Q: How does a helical minibinder hold on to a protein surface where nonpolar side chains lie among charged groups and exposed backbone? That is the problem at this site on the sulfate transporter/anti sigma-factor antagonist sTAs from Rhodospirillales.

The target sequence is: MARAPTVVIGFTGAATIRQADDIARQLKQALESSDRIEVDCSGLTEVDVAFIQLILAACKSAEAAGKVLSLSAPAGGALLEILTICGAQDGSRAQFWLEGRTA

The starting binder is: SSLLKAFQALAKIFSEQTKEALEEKDKKEVKFLLKIYEILFLEILEEVEDEEEKKEITEIFQDVYGKYFLIYIEEFLN

Modelled complex:
Amino acid sequence: MARAPTVVIGFTGAATIRQADDIARQLKQALESSDRIEVDCSGLTEVDVAFIQLILAACKSAEAAGKVLSLSAPAGGALLEILTICGAQDGSRAQFWLEGRTA
Amino acid sequence: SSLLKAFQALAKIFSEQTKEALEEKDKKEVKFLLKIYEILFLEILEEVEDEEEKKEITEIFQDVYGKYFLIYIEEFLN
């Protein structure tokens, strides 16, 4: 059986608490439209921990629905910086953030 | 305001995530979640200008963070 098509959702510019509603809606729509979701963070220039919380929530929603959510590439730039400050490398989802693996 | 609403929604998400991590006895994940919630609080206080909204955000933070921080100490450090 062929793999289901992957939906790629890209975030560019700022992903902060000011964009939280828009980010949440995009993540929800992607999860509703596909069984395989990739989140492309390569265009992010500003990130705060609201983005991290929303991605974690999306990971949980995907798991509950039997779906696969992953990053298109390992976290870098501003995202990696805030993840490092928060200690993501020591958390349960370190591979998700730092290696780009599925949730 | 929209920032207050966003913080309220994220506080709910934090509570759900932290309850689950505690049930799984995942000390590292609870520590991570407490850290990101603390940073969220500090970031939103810099963004919000209204003093009544700042007070409300602070009360939500103290209620939620304080509860889970004490549980973290009791579960993992004693």

A: In general, it has to cover the nonpolar surface without stranding polar groups away from water or a partner. All the structures and binding outcomes discussed here are computed, not measured.

Q: The first mutant swaps two binder residues, K35P and L40R. K35 rests on target C86, and L40 on target V49 and A50. What happens?

A: It ranks far worse than the start. The binder sits differently, with P35 against target I17 and R40 lacking a stable partner. Proline may disrupt the binder's second helix, and arginine brings charge to a nonpolar patch, but their effects cannot be separated.

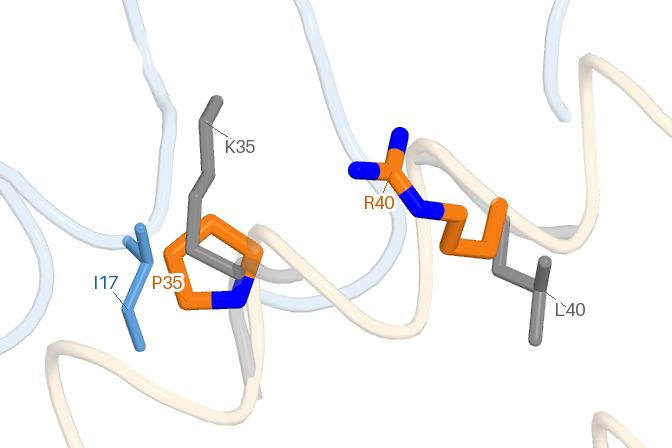
L40R and K35P are shown near target I17, with the old binder laid onto the new pose, old side chains gray, new ones orange and target residues blue. The close-ups each come from a single predicted structure, whose polar contacts are dashed; a bond that most other predictions lack is treated as absent in the text.

Q: What about F7Y, I13F and E43Q? Binder F7 grazes target I17, I13 grazes target Q53, L54 and A57, and E43 lies near the like charge of target D48.

A: Predicted affinity is far lower, so the start remains the best design so far. Y7 still grazes I17, F13 meets A57 and Q43 meets D48, while binder F32 loses target I52. Removing a repulsion should help, so an enlarged aromatic side chain may be responsible, though no swap is isolated.

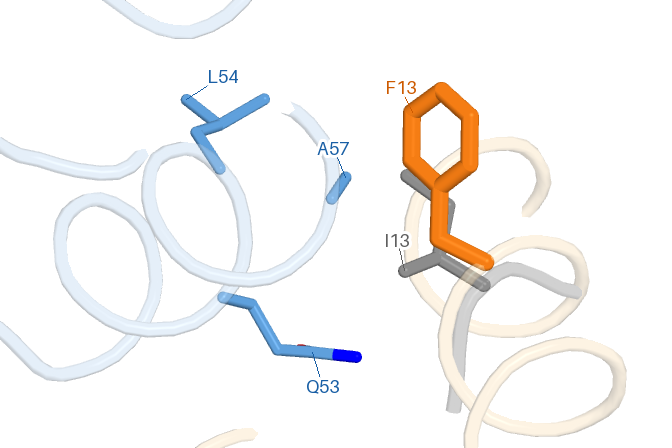
I13F is shown with target Q53, L54 and A57.

Q: And E29H, F32Q and I44L? Binder E29 hydrogen bonds to the backbone of target S92, F32 covers target I52, C86, G87 and A88, and I44 touches target I17.

A: This mutant scores far below the start. It cannot be placed reliably on the target, so its contacts are unknown. Trading a broad aromatic contact for polar glutamine is a plausible cause, but the other swaps may contribute.

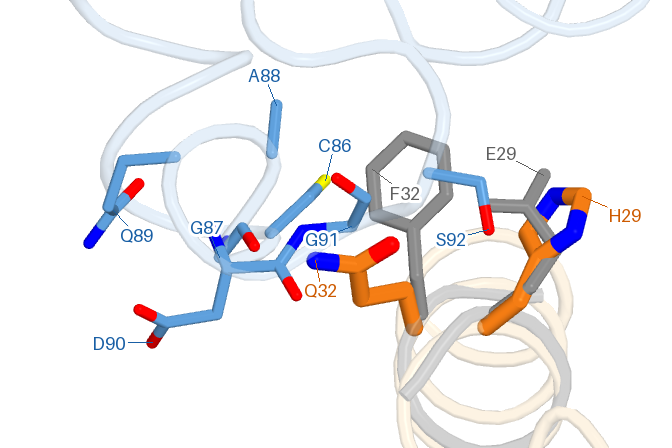
F32Q and E29H are shown with the mutant laid onto the earlier pose, beside target C86, G87, A88, Q89, D90, G91 and S92.

Q: How do A9L and E43S fare? Binder A9 has no lasting contact, and E43 is the acid near target D48.

A: The pair ranks better, and both swaps carry forward. L9 brushes target D21, while S43 stays clear of the target. Binder K35 gains a hydrogen bond to the backbone of target I85, and binder L40 reaches target I17. Relief of charge repulsion is a likely contributor, although leucine may help too, and removing that acid did not rescue the mutant containing E43Q.

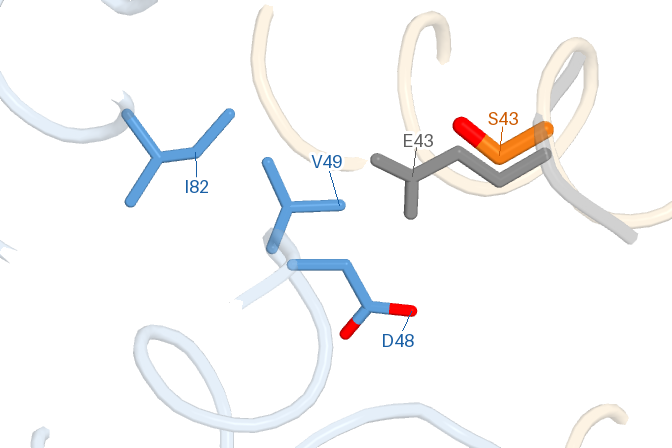
E43S is shown with target D48, V49 and I82.

Q: Binder L40 now touches target I17, V49 and A50. What does L40I do?

A: It scores far below the best design so far. I40 keeps V49 and A50 but exchanges I17 for target Q53, and binder E20 loses its salt bridge to target K60. Isoleucine matches leucine in size but branches nearer the backbone, so shape seems to matter here.

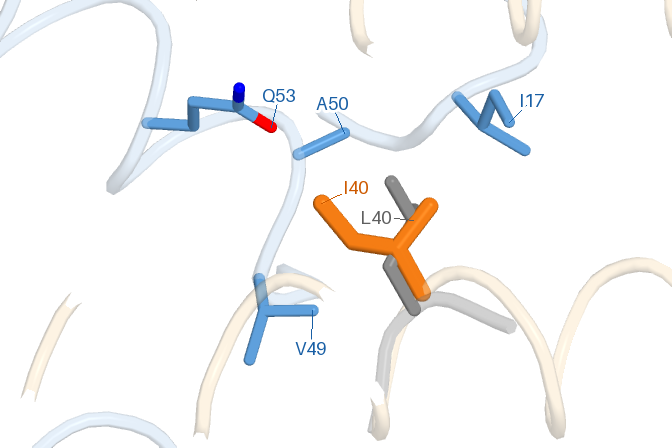
L40I is shown with target I17, V49, A50 and Q53.

Q: What of E29M, where the binder's glutamate lies against target S92?

A: Predicted affinity is about the same, and E29 stays. M29 settles against target L56 and R93, while binder K35 loses its bond to target I85. The gains and losses may simply cancel.

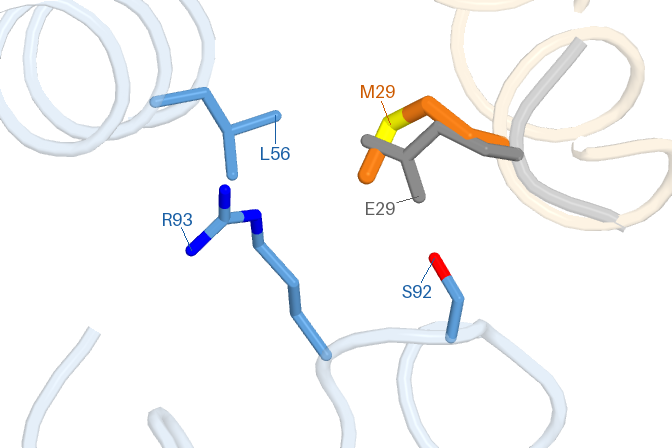
E29M is shown with target L56, S92 and R93.

Q: Binder I36 sits among target V49, Q53 and C86. How does I36L compare?

A: It ranks worse. L36 holds V49 and Q53 and reaches target I52, but gives up C86. Binder F32 also loses I52, and binder L40 loses target I17, suggesting that the moved branch unsettles neighboring side chains.

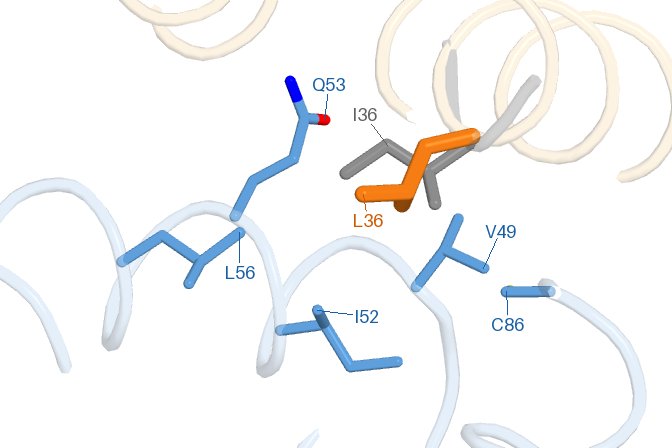
I36L is shown with target V49, I52, Q53, L56 and C86.

Q: Suppose I13Q, E20R and I36H come together. Binder I13 skims target Q53, L54 and A57, E20 pairs with target K60, and I36 contacts target V49, Q53 and C86.

A: Predicted affinity is far lower. The binder adopts another pose, in which none of the new residues holds a contact. Arginine would face a positive lysine in the old arrangement, and two nonpolar side chains become more polar, so any of the swaps could be at fault.

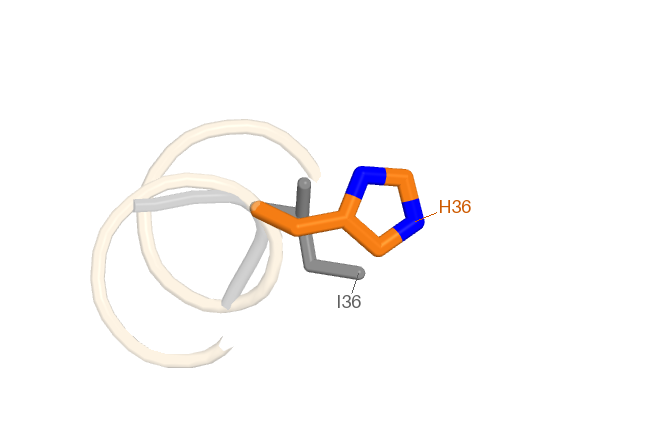
I36H is shown with the old binder laid onto the new pose and no target residue close enough to draw.

Q: And E29S with I36E? Binder E29 leans on target S92, and I36 again on target V49, Q53 and C86.

A: That mutant scores below the best design so far. The pose changes, and neither S29 nor E36 engages the target consistently. The cost of burying a charge at position 36 is a likely reason, though the serine's share is unknown.

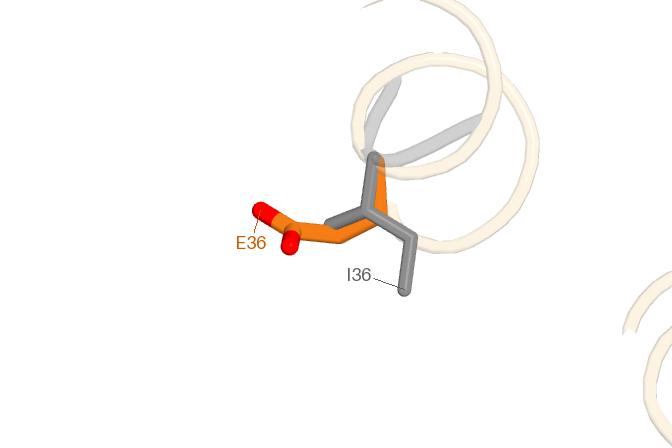
I36E is shown with the old binder laid onto the new pose and no target residue within drawing range.

Q: What comes of F7L and I39L? Binder F7 just reaches target I17, while I39 lies against target V49 and C86.

A: It ranks far worse. L7 still just reaches I17, and L39 keeps only V49. Binder E24 loses a salt bridge to target K60, and binder D26 a hydrogen bond to target S92, though other contacts form. These shifts do not clearly explain so large a drop.

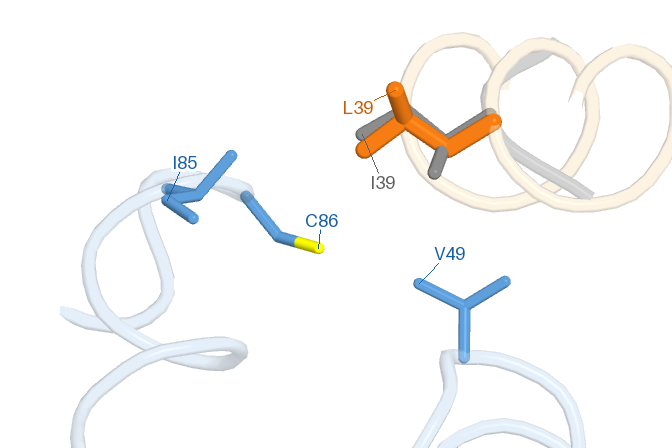
I39L is shown with target V49, I85 and C86.

Q: Binder L10 touches target I17, A50, Q53 and L54, and its backbone hydrogen bonds to Q53. What does L10M give?

A: Predicted affinity is higher, and M10 joins the best design so far. It keeps all the same partners. Elsewhere, binder L9 reaches target A20, binder Q17 reaches target A57, and binder K35 bonds to the backbone of target C86, while some contacts lapse, including binder E20's salt bridge. Flexible, unbranched methionine may let the helices settle more comfortably.

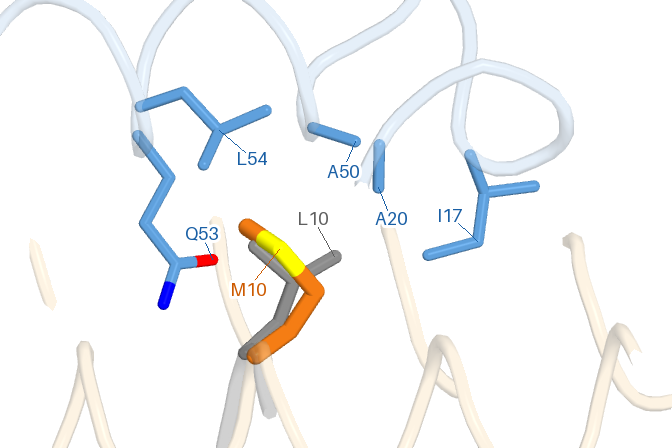
L10M is shown with target I17, A20, A50, Q53 and L54.

Q: How about A6N, I39M and E47L? Binder A6 rests on target I17, I39 on target V49, and E47 forms a salt bridge with target R18.

A: This mutant scores above the best design so far, and all three swaps are kept. N6 hydrogen bonds to the backbone of target I17 and R18 and lies against I17 and A20. M39 spans target V49 and C86, while L47 only brushes I17 and R18. The backbone bonds and wider packing plausibly outweigh the lost salt bridge, but no single swap can take the credit.

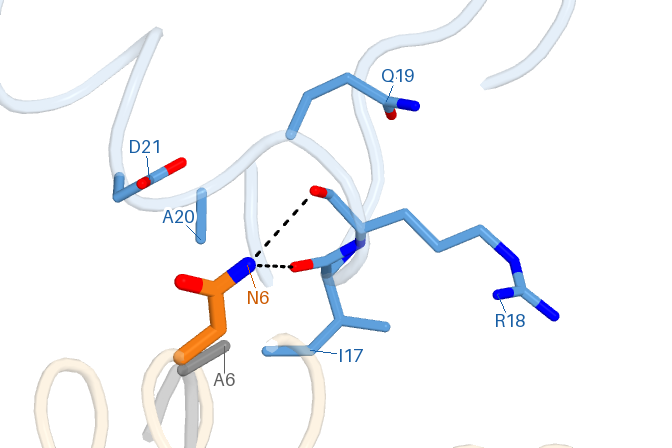
A6N is shown with target I17, R18, Q19, A20 and D21.

Q: Binder I44 now makes only glancing contact with target I17. What happens with I44T?

A: It ranks about level, so I44 stays. T44 touches I17 just as lightly. The position seems peripheral enough to accept a smaller, more polar side chain.

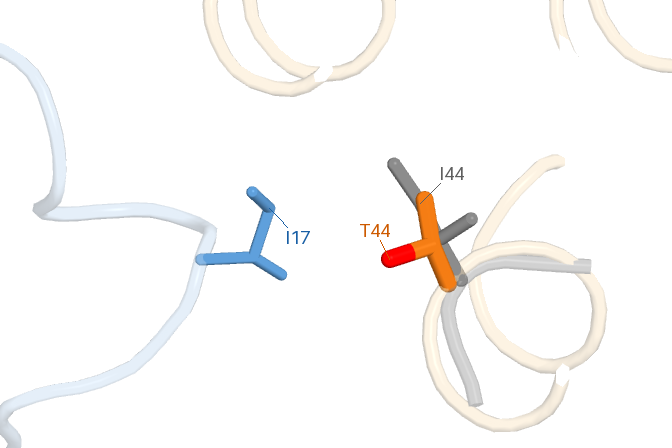
I44T is shown with target I17.

Q: And L40A, at the binder leucine that covers target I17, V49 and A50?

A: Predicted affinity is lower. A40 only skims target V49 and Q53, and binder L3 loses target I17. Alanine is probably too short to fill the space over this nonpolar patch.

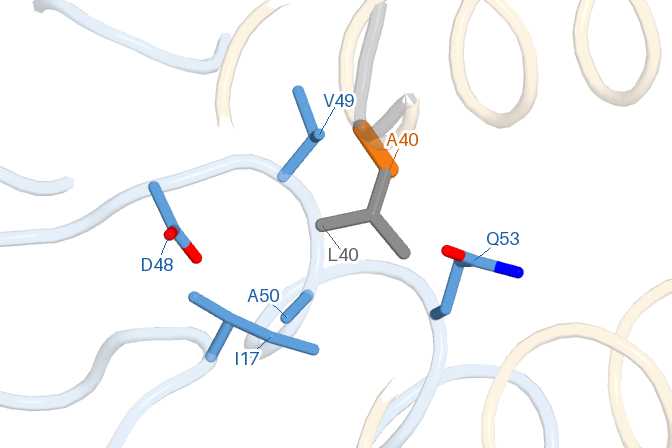
L40A is shown with target I17, D48, V49, A50 and Q53.

Q: What does E20D do, given that binder E20 now scarcely reaches target K60?

A: It scores about the same and is not adopted. D20 has the same faint contact with K60. With the charge preserved and the salt bridge already gone, there is presumably little to lose by shortening it.

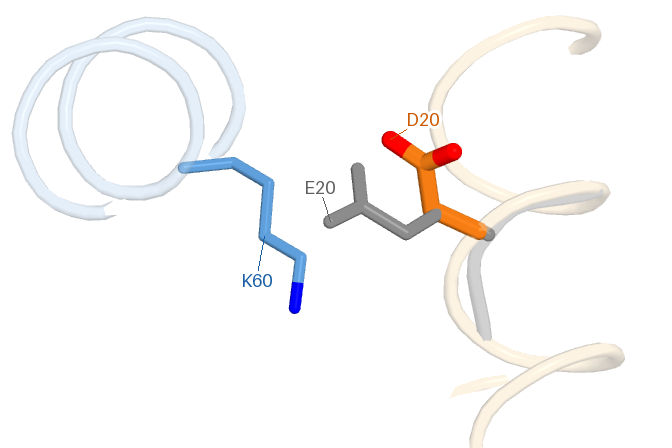
E20D is shown with target K60.

Q: Consider E29M, I36L and K67E. Binder E29 bonds to the backbone of target S92, I36 meets target V49, Q53 and C86, and K67 has no regular partner on the target.

A: The combination ranks worse. M29 moves to target R93, L36 adds target I52 to the old contacts, and E67 stays free. Binder K28 loses target D90 and G91, and binder F32 loses G91 too. Earlier, E29M alone is neutral and I36L alone ranks worse, which points to the leucine, although the surrounding design has since changed.

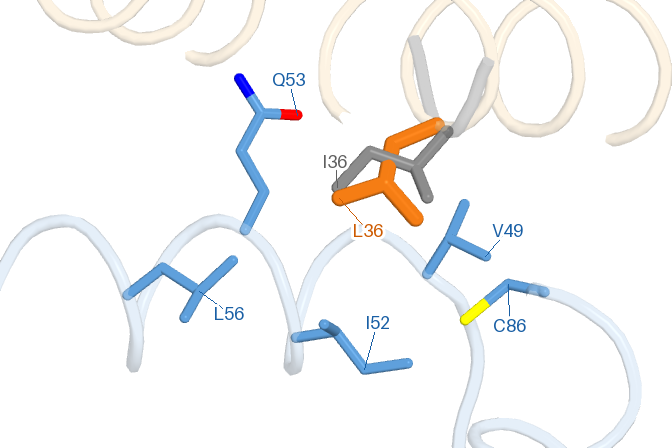
I36L is shown with target V49, I52, Q53, L56 and C86.

Q: What about D26R, K28R and L40I? Binder D26 hydrogen bonds to target S92, K28 lies on target D90 and G91, and L40 on target I17, V49 and A50.

A: It scores far below the best design so far. The binder is repositioned, leaving all three new side chains without steady partners. L40I could account for this, given its earlier result alone, but the arginines may add to the loss.

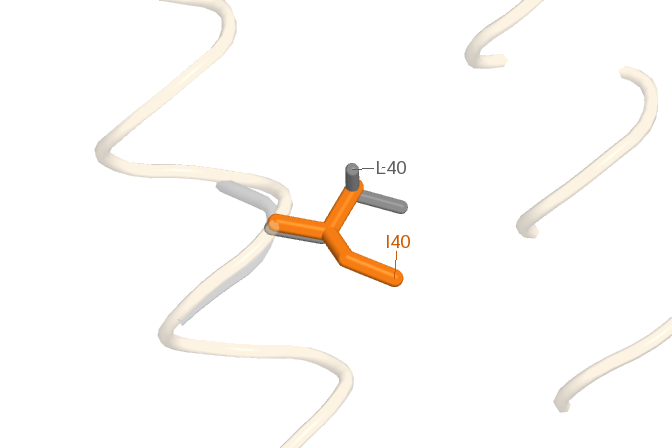
L40I is shown with the old binder laid onto the new pose and no target residue near enough to draw.

Q: And L9F with L40V? Binder L9 contacts target D21, and L40 still covers target I17, V49 and A50.

A: Predicted affinity is lower for this pair. F9 shifts to target A24 and L54, while V40 keeps V49 and A50 but misses I17. Valine branches early, like isoleucine, and may fit poorly for the same reason, though the phenylalanine's effect is not separated out.

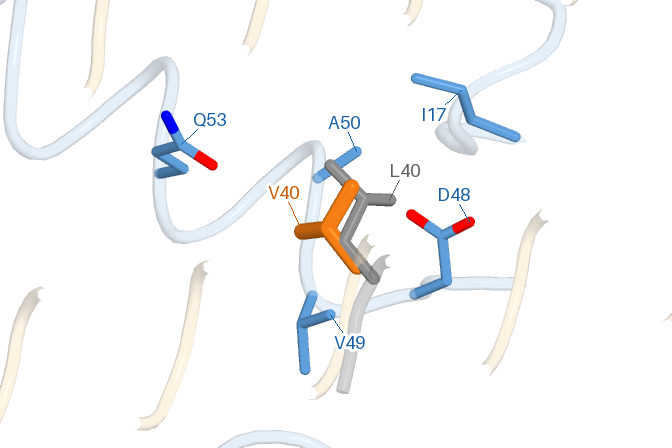
L40V is shown with target I17, D48, V49, A50 and Q53.

Q: How do E24D and L40M compare? Binder E24 forms a salt bridge with target K60, and L40 has those same nonpolar partners.

A: The ranking is essentially unchanged, and neither swap is kept. D24 preserves the salt bridge, and M40 retains target I17, V49 and A50 while adding Q53. Methionine appears to have the reach and flexibility to stand in for leucine.

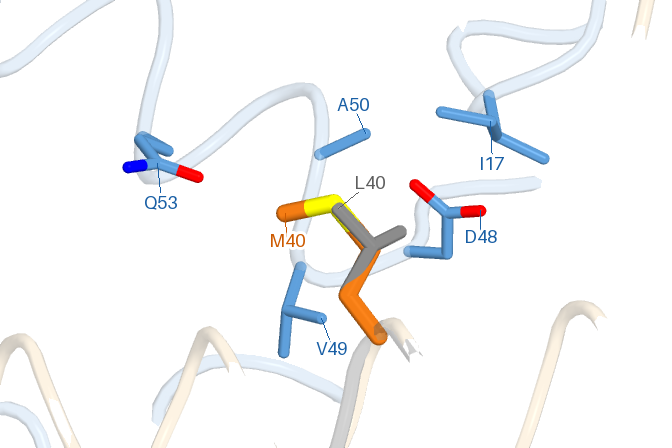
L40M is shown with target I17, D48, V49, A50 and Q53.

Q: Which design is best overall?

A: The one carrying A6N, A9L, L10M, I39M, E43S and E47L. It ranks far better than the start, and its interface is predicted with confidence.

Its sequence is: SSLLKNFQLMAKIFSEQTKEALEEKDKKEVKFLLKIYEMLFLSILELVEDEEEKKEITEIFQDVYGKYFLIYIEEFLN

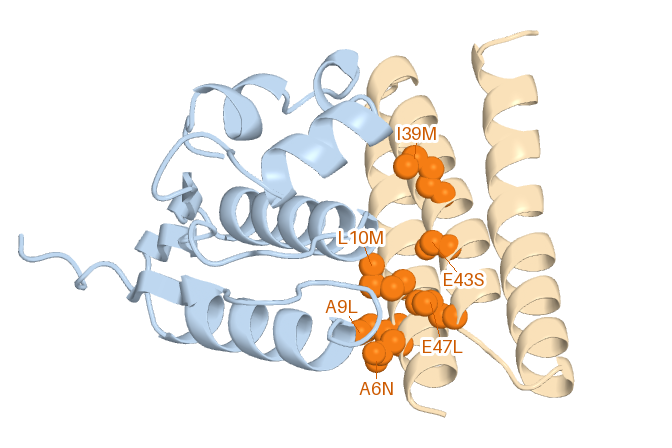
The whole final complex is shown with the target pale blue, the binder pale orange and side chains that differ from the start as orange spheres.

Q: So what does this target want from a binder?

A: The predictions favor a carefully shaped nonpolar core. On the binder's first helix, methionine is preferred to leucine at 10, over target A50, Q53 and L54. On the second, F32, I36, M39 and L40 cover the surface around target I17, V49 and C86. Position 36 prefers isoleucine to leucine, whereas 40 favors leucine or methionine, both of which reach target I17. Support for F32 and M39 comes only from combined swaps.

Around that core, the favored design uses binder N6, Q17, E29 and K35 to hydrogen bond to the target's backbone, and D26 to bond to target S92. It has an acid at 24 opposite target K60, leucine at 9 against target D21, and a small neutral residue at 43 near target D48. Binder positions 20, 29 and 44 tolerate the single swaps tried.

The predictions argue against alanine or an early-branching side chain at 40. Less directly, since those swaps come in groups, they also argue against proline in the second helix and polar or charged side chains at 32, 36 or 40.